The target is 8-oxo-dGTP diphosphatase, an enzyme that clears oxidized dGTP from the nucleotide pool; the chain shown may be one domain of it.

Target sequence: MKQVNVVAFIVYKNKKILVEKRKLNKKTDPGKVVIPGGHVEQGESFEKACQRELKEELGIECQNFKFIIKLLHHTDIEDQMTHYFSCEEWKGKPVSREAEKIFWVGLKQLNILDFEIDKKAAKGFFKK

The site combines strands, loops and a short helical stretch. Its strands present several lysines, among them Lys16, Lys21, Lys32 and Lys101, beside the nonpolar Val33 and Phe103. Nearby lie Lys108 and Gln109, then Asn111 and Ile112 in the helix, then Asp114. A binder therefore meets positive charge, greasy patches and one acidic spot.

The binder is a nanobody, numbered sequentially along the chain shown.

Starting design: EVQLVESGGGLVQAGGSLRLSCVASGITSNLGYMAWYRQPPGNERDWVATIIDGDTDYADSVKGRFTVSRDNAKNTLYLQMNSLEPEDTATYYCWDLFNDIWGQGTLVTVSS

The predicted pose of the binder on its target:
């Protein structure tokens, strides 16, 4: 199974984080509710990947990404080493540019996430 | 632009029932992503219930007594509260997770 690097970003606002429902036509995890993110491109730093993917997926710009944890995610087509970052200071209004939907969840709604690695990263973020 | 208005609160004796309403206006999205919270006097807001894509979840203190439902034709979310206890006294708020908007709240007072 091919292993690739992926970034995922926890966009934070007032005890809430932003999650997305992936479109049904996505290559990986179609229709699943996840923390937004994307693949790291060849020669691209994790920070550059986060900023690029954040703009592409949500249309916002982060002041500073902070690393949280990396966790392995198995999909039908590849293994993803997912590098989770938090973004607590950001500019713009989030919009769903690629996902079916985006919405806010607090600590009490984390069970909506389809994957345990996303839940683990989010719970760890809320406890810090 | 988007507004949520709670109603149906009032004074009720312990053991009684109330149904709260949360009417959404100015929304172009459905009521598929909603929650109820409550704020007891002098305390922080506490989670009561969540409904996301038809799946409901409840705080342990209200399970079996409270039920969330919705009427999409009326853009209204309901909280049916049965077997009310004095500890349920609080201002109840609805929260639209999609738009990140809160209502103004409706007061429920449960007397012993």

In its modelled pose, CDR1 Tyr33 rests on the target's Lys101 and Phe103. CDR2 Thr50 hydrogen-bonds to Gln109, and Ile52 lies against Gln109 and Ile112. In CDR3, Trp95 covers Lys16, Leu97 pairs backbone to backbone with Trp104, and Asp100 forms salt bridges with Lys13 and Lys16. The framework adds Tyr37, hydrogen-bonded to Gln109, and Trp47, set against Lys108.

Structures and binding effects alike come from a prediction model; none was measured in a laboratory. Each candidate below is built on the parent, meaning the best design so far.

## Candidate 1: D55R

I'd call D55R a predicted winner for binding the target, by a large margin, and it becomes the parent. Asp55, in CDR2, has no steady target contact. Arg55 hydrogen-bonds to the backbone of Asn111 and lies along Ile112, while the binder's Ile52 gains contact with Phe103. A likely reason is reach: the longer side chain finds partners that the short one misses.

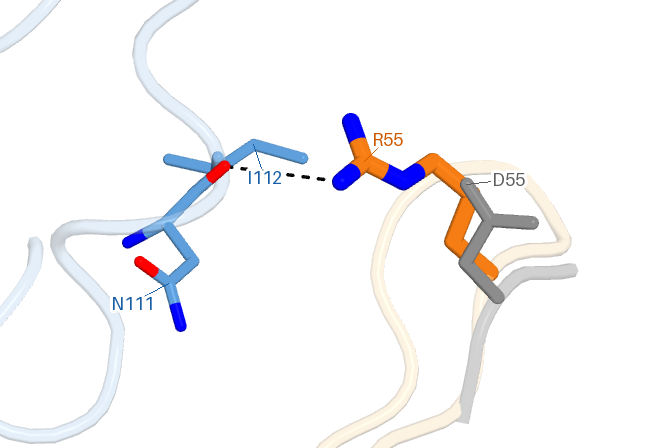
D55R, with the old side chain in gray, the new one in orange, and target residues Asn111 and Ile112 in blue. Each close-up shows one of several predicted models, with close polar atoms joined by dashes; some don't hold up in repeat predictions, and the text doesn't count them.

## Candidate 2: D57N

Applied to the parent, D57N is predicted to disfavor binding strongly, so the parent stays. Asp57, also in CDR2, only grazes the target's Asn111. With Asn57 the model does not settle on a trustworthy placement, so there are no new contacts to read. The mutation removes a negative charge, but so slight an old contact does not explain so large a drop.

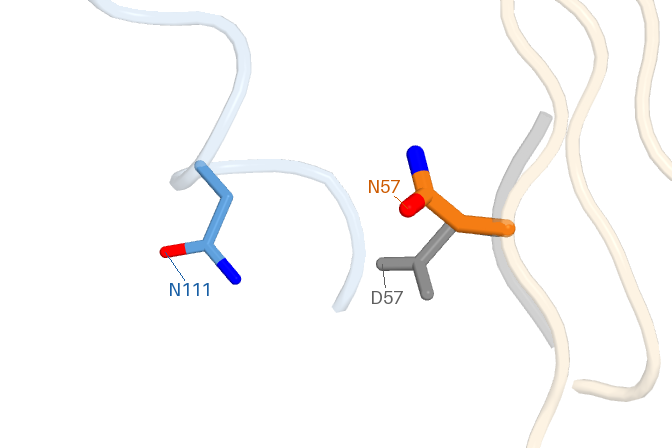
D57N laid onto the earlier design's pose, with target residue Asn111.

## Candidate 3: G32D/L97P/F98Y

Against the target, the G32D/L97P/F98Y variant is predicted to perform far worse than the parent, which is kept. In CDR1, Gly32 has no steady contact. In CDR3, Leu97 pairs with the backbone of Trp104 and touches its side chain, while Phe98 skims Ile102, Phe103 and Trp104. The variant's pose is too uncertain to interpret, and nothing here separates the three mutations.

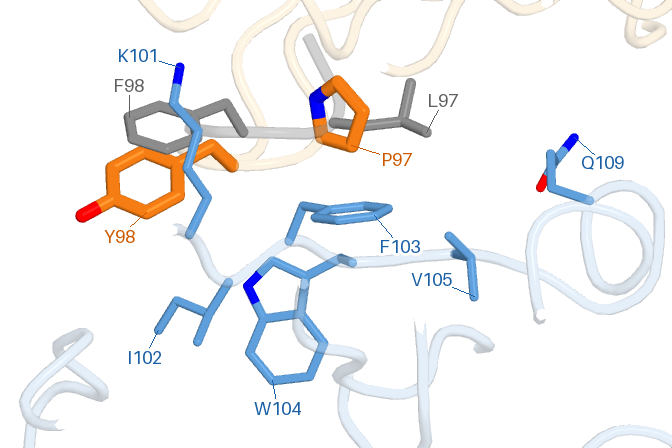
L97P and F98Y, with target residues Lys101, Ile102, Phe103, Trp104, Val105 and Gln109.

## Candidate 4: Y33M

I'd call Y33M a loser for binding the target, with a large predicted drop; the parent is unchanged. Tyr33, in CDR1, sits on the target's Lys101 and Phe103. Methionine is nonpolar and flexible, which could in principle suit Phe103, but the model gives no dependable pose for it. The contacts therefore leave the result unexplained.

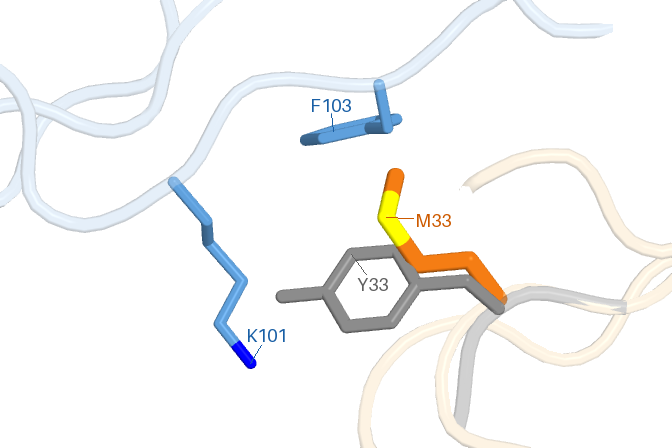
Y33M laid onto the earlier design's pose, with target residues Lys101 and Phe103.

## Candidate 5: Y33F

Applied to the parent, Y33F is predicted to disfavor binding, again strongly, and is not carried forward. Phe33 still rests on Lys101 and Phe103, just as Tyr33 does. Only the hydroxyl group is gone, and no listed contact depends on it. The ring's contacts survive, so they cannot account for the loss.

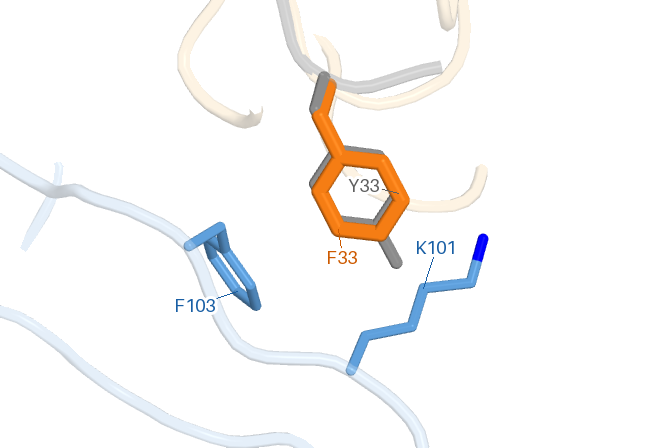
Y33F, with target residues Lys101 and Phe103.

## Candidate 6: G32D/Y33M/L97P

Against the target, the G32D/Y33M/L97P variant is predicted to perform better than the parent, and it takes over that role. The whole pose shifts. Met33 now meets Phe103 and Ile112, and Pro97 touches the same two residues. Asp32 has no steady contact yet.

The framework rearranges too: Tyr37 hydrogen-bonds to the backbone of Lys108, Glu44 forms a salt bridge with Lys108, and Trp47 moves from Lys108 to Asn111. The hydrogen bonds from Tyr37 and Thr50 to Gln109 are lost. Two nonpolar side chains meeting a nonpolar patch may help, but the gain belongs to the set. Y33M alone fares badly on the earlier parent, so its effect seems to depend on its surroundings.

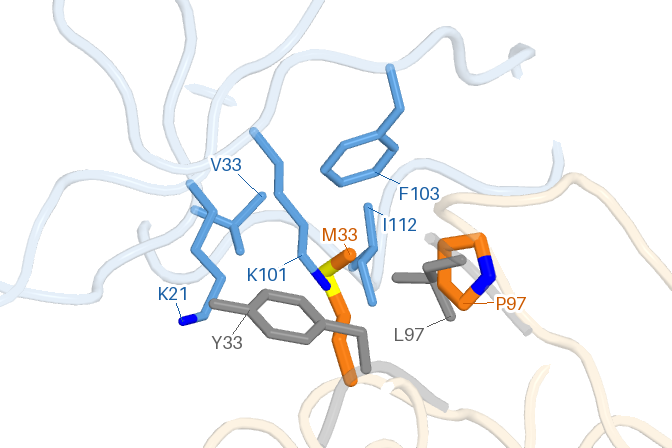
Y33M and L97P, the old binder laid onto the new pose, with target residues Lys21, Val33, Lys101, Phe103 and Ile112.

## Candidate 7: T50K

I'd call T50K a predicted winner for binding the target, a plain gain, and it becomes the parent. In the shifted pose, CDR2 Thr50 only brushes Asn111 and Ile112. Lys50 hydrogen-bonds to the backbone of Asn111, Ile112 and Leu113, lies against Ile112, and forms a salt bridge with Asp114. Opposite charge probably helps here.

Elsewhere, the binder's Asp32 now forms salt bridges with Lys21 and Lys101, while Met33 and Ile52 let go of Ile112.

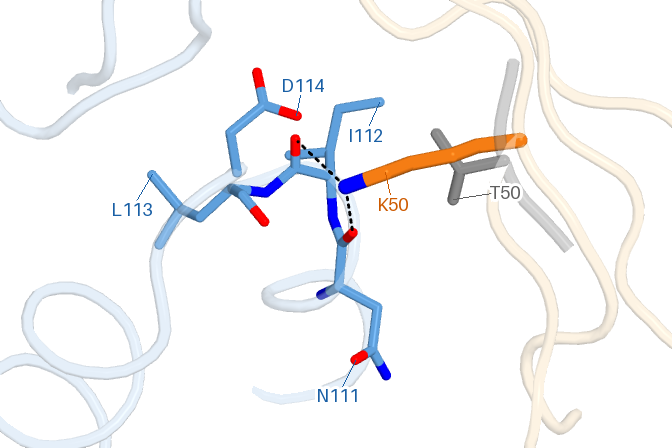
T50K, with target residues Asn111, Ile112, Leu113 and Asp114.

## Candidate 8: K50F

Applied to the parent, K50F is predicted to disfavor binding by a wide margin, so Lys50 stays. Phe50 makes only light contact with Asn111 and Ile112, and the hydrogen bonds and the salt bridge with Asp114 vanish. Asp32 and Met33 also come away from Lys21, and Ile52 from Val33. An uncharged ring probably cannot replace what lysine offers the acidic residue.

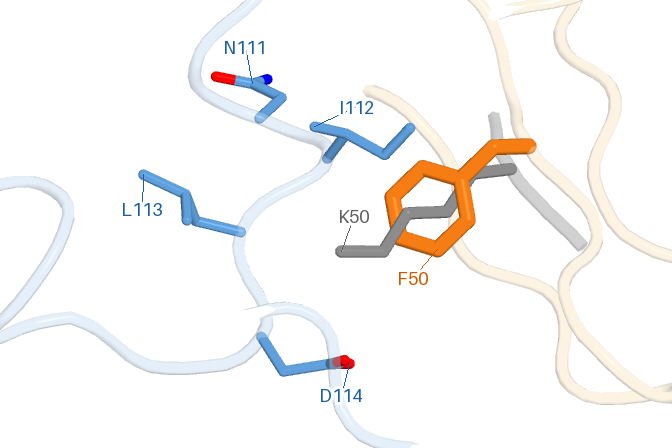
K50F, with target residues Asn111, Ile112, Leu113 and Asp114.

## Candidate 9: D53Y

Against the target, the D53Y variant is predicted to perform far worse than the parent, which stands. In CDR2, Asp53 forms a salt bridge with Lys21. Tyr53 still lies against that lysine but cannot pair with its charge, and Asp32 loses its salt bridges with Lys21 and Lys101. The bulky ring may suit this spot poorly, though this variant cannot separate size from lost charge.

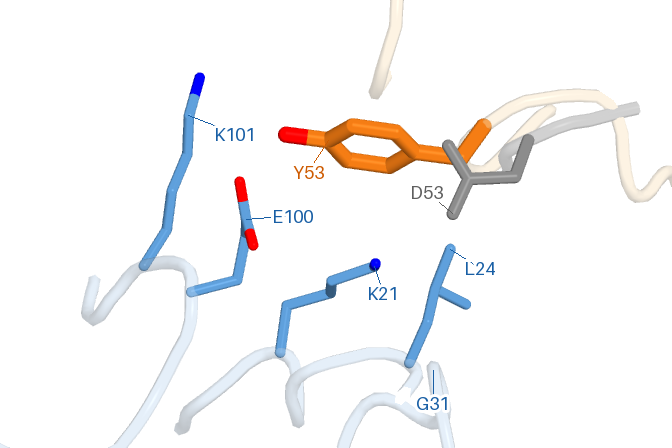
D53Y, with target residues Lys21, Leu24, Gly31, Glu100 and Lys101.

## Candidate 10: N30Y

I'd call N30Y neutral for binding the target, as predicted, and the parent is retained. In CDR1, Asn30 makes a hydrogen bond through its own backbone to Lys101 and rests on that residue. Tyr30 keeps no steady contact, while Trp95 gains one with Val105. The lost contact probably contributes little, or the gain offsets it.

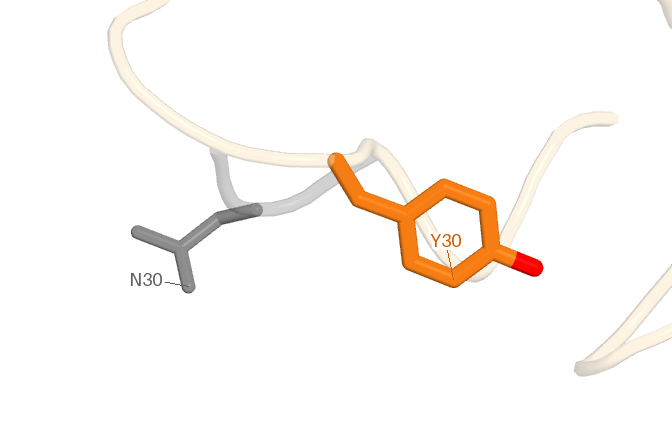
N30Y, the old binder laid onto the new pose, with no target residue close enough to be drawn.

## Candidate 11: R55D

Applied to the parent, R55D is predicted to disfavor binding plainly, so Arg55 remains. In the present pose Arg55 hydrogen-bonds to the backbone of Gly31, lies along Lys32 despite their like charges, and forms a salt bridge with Asp114. Asp55 merely grazes Lys32, and Asp32 and Met33 lose contacts with Lys21. The probable reason is charge: an aspartate cannot pair with Asp114.

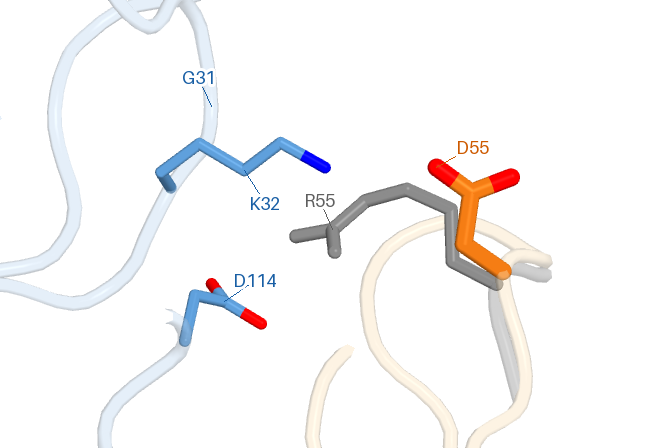
R55D, with target residues Gly31, Lys32 and Asp114.

## Candidate 12: L31Q

Against the target, the L31Q variant is predicted to perform on par with the parent, which is kept. Leu31, in CDR1, only skims Lys101, and Gln31 has no steady contact at all. With so little at stake on either side, the swap from nonpolar to polar probably has little to act on.

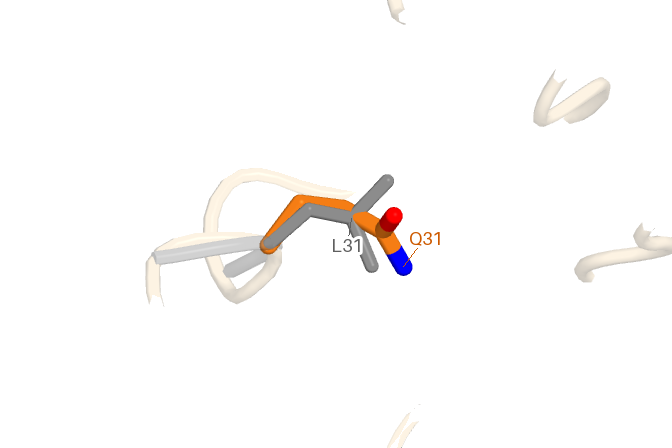
L31Q, with no target residue close enough to be drawn.

## Candidate 13: D53L/P97R/F98Y

I'd call D53L/P97R/F98Y a loser for binding the target, with a large predicted drop; the parent holds. The parent's Asp53 forms a salt bridge with Lys21, Pro97 touches Phe103 and Ile112, and Phe98 lies on Lys101. No reliable pose emerges for the variant. Losing Asp53's charge and putting a charged arginine in a nonpolar contact could both hurt, but the three changes cannot be told apart.

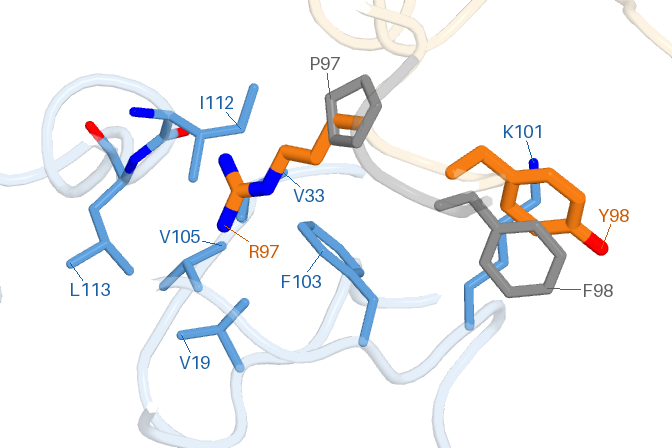
P97R and F98Y laid onto the earlier design's pose, with target residues Val19, Val33, Lys101, Phe103, Val105, Ile112 and Leu113.

## Candidate 14: K50V

Applied to the parent, K50V is predicted to disfavor binding, a plain loss, and Lys50 is kept. Val50 only brushes Asn111 and Ile112, without the hydrogen bonds or the salt bridge with Asp114. Ile52 regains Ile112, but Asp32 no longer lies against Lys21. Valine is probably too short and lacks the charge to do lysine's work.

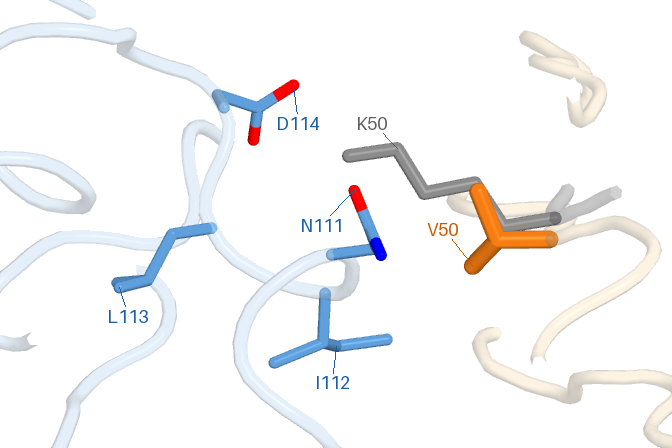
K50V, with target residues Asn111, Ile112, Leu113 and Asp114.

## Candidate 15: P97I

Against the target, the P97I variant is predicted to perform far worse than the parent, so Pro97 stays. Ile97 touches Phe103 and Ile112 just as the proline does, so its own contacts do not explain the drop. Elsewhere, Asp32 loses its salt bridges with Lys21 and Lys101, and the binder's Asp53 comes near the target's Glu100. That like-charge approach may contribute, but the cause remains open.

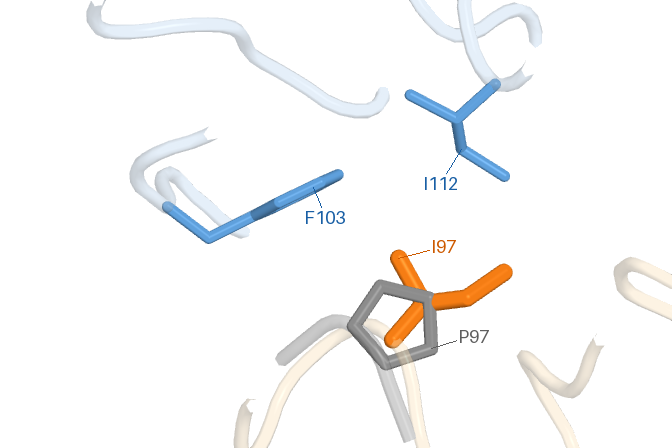
P97I, with target residues Phe103 and Ile112.

## Candidate 16: R55Y

I'd call R55Y a loser for binding the target, with a plain predicted loss, and the parent keeps Arg55. Tyr55 just reaches Asp114, and the salt bridge there, the hydrogen bond to the backbone of Gly31 and the contact with Lys32 are gone. Asp32 also comes off Lys21. Tyrosine is large but uncharged, which probably leaves Asp114 poorly answered.

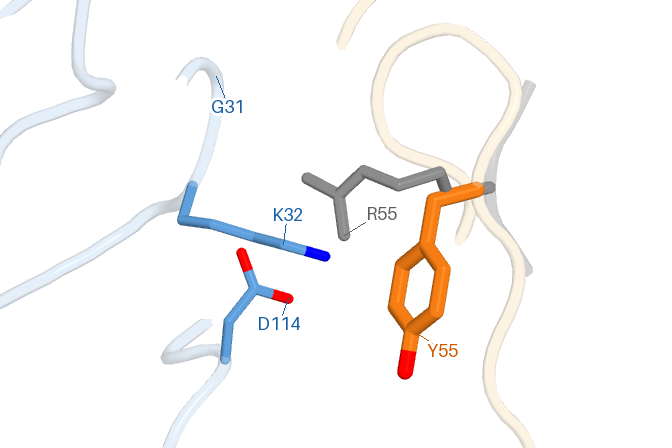
R55Y, with target residues Gly31, Lys32 and Asp114.

## Candidate 17: D53N

Applied to the parent, D53N is predicted to be binding-neutral, and the parent is unchanged. Asn53 replaces the salt bridge to Lys21 with a hydrogen bond. Asp32 loses its contacts with Lys21 and Lys101, yet the prediction hardly moves. A small polar side chain seems sufficient here, which suggests that lost charge alone does not explain the D53Y result.

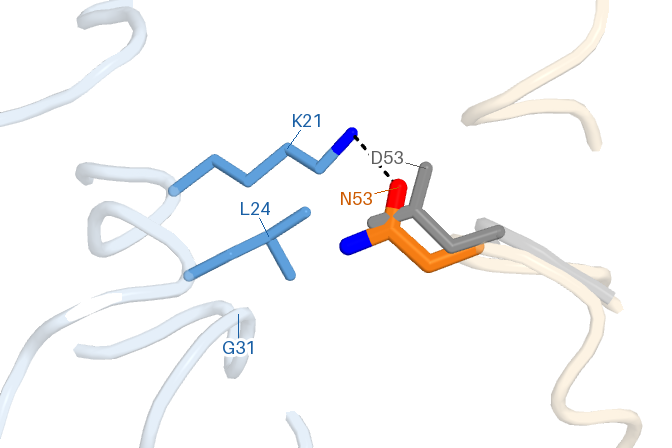
D53N, with target residues Lys21, Leu24 and Gly31.

## Candidate 18: D32I

Against the target, the D32I variant is predicted to perform worse than the parent, a plain loss, so Asp32 stays. Asp32 forms salt bridges with Lys21 and Lys101; Ile32 only grazes Lys21. Met33 trades Lys21 for Ile112, and Ile52 gains Lys21. A nonpolar side chain is probably a poor partner for two lysines.

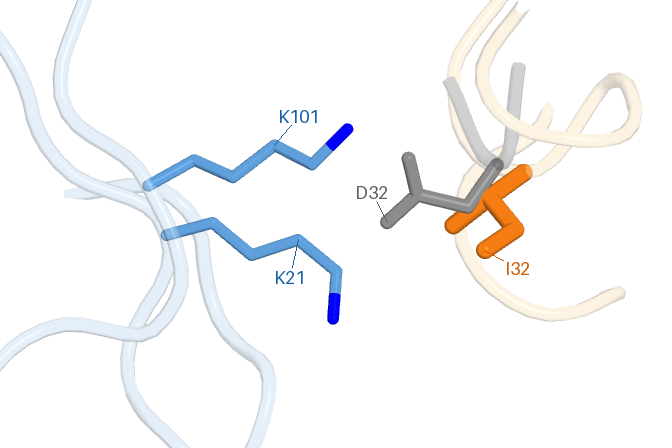
D32I, with target residues Lys21 and Lys101.

## The best design and what the target wants

The overall best is the parent that emerged from T50K. It carries G32D, Y33M, T50K, D55R and L97P, and is predicted to bind far better than the start.

Final design: EVQLVESGGGLVQAGGSLRLSCVASGITSNLDMMAWYRQPPGNERDWVAKIIDGRTDYADSVKGRFTVSRDNAKNTLYLQMNSLEPEDTATYYCWDPFNDIWGQGTLVTVSS

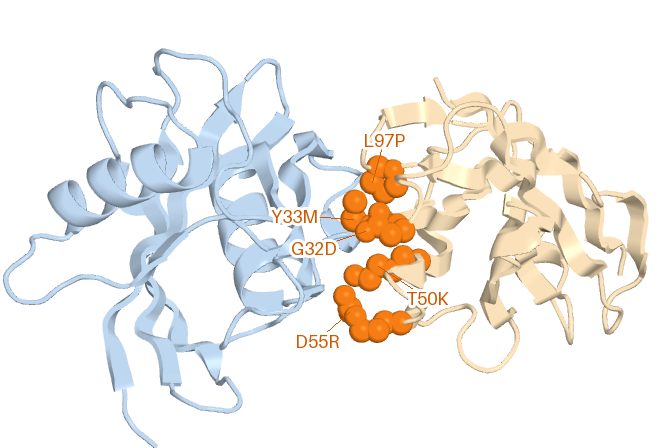
The whole final complex, with the target in pale blue, the binder in pale orange, and the side chains that differ from the start as orange spheres.

The predictions favor a binder that answers the target's charges with opposite ones. Positions 50 and 55 carry much of CDR2's share, and both do best with a long, positive side chain that reaches Asp114 and nearby backbone. Threonine, phenylalanine and valine rank below lysine at 50; aspartate and tyrosine rank below arginine at 55.

Facing Lys21, position 53 favors a small polar residue: aspartate and asparagine rank alike, while tyrosine falls far behind. At 32, aspartate beats isoleucine beside Lys21 and Lys101, though its arrival came as part of a set.

The nonpolar patch of Phe103 and Ile112 is met by Pro97, with Met33 on Phe103. Isoleucine is best avoided at 97 despite similar contacts. Methionine at 33 is favored only in company, since alone on an earlier parent it ranks far lower. Asp57 is also worth keeping, for reasons the contacts do not show. Positions 30 and 31 look tolerant, each on the evidence of one swap. Tyrosine at 98 appears only in losing combinations, so its own effect is unknown.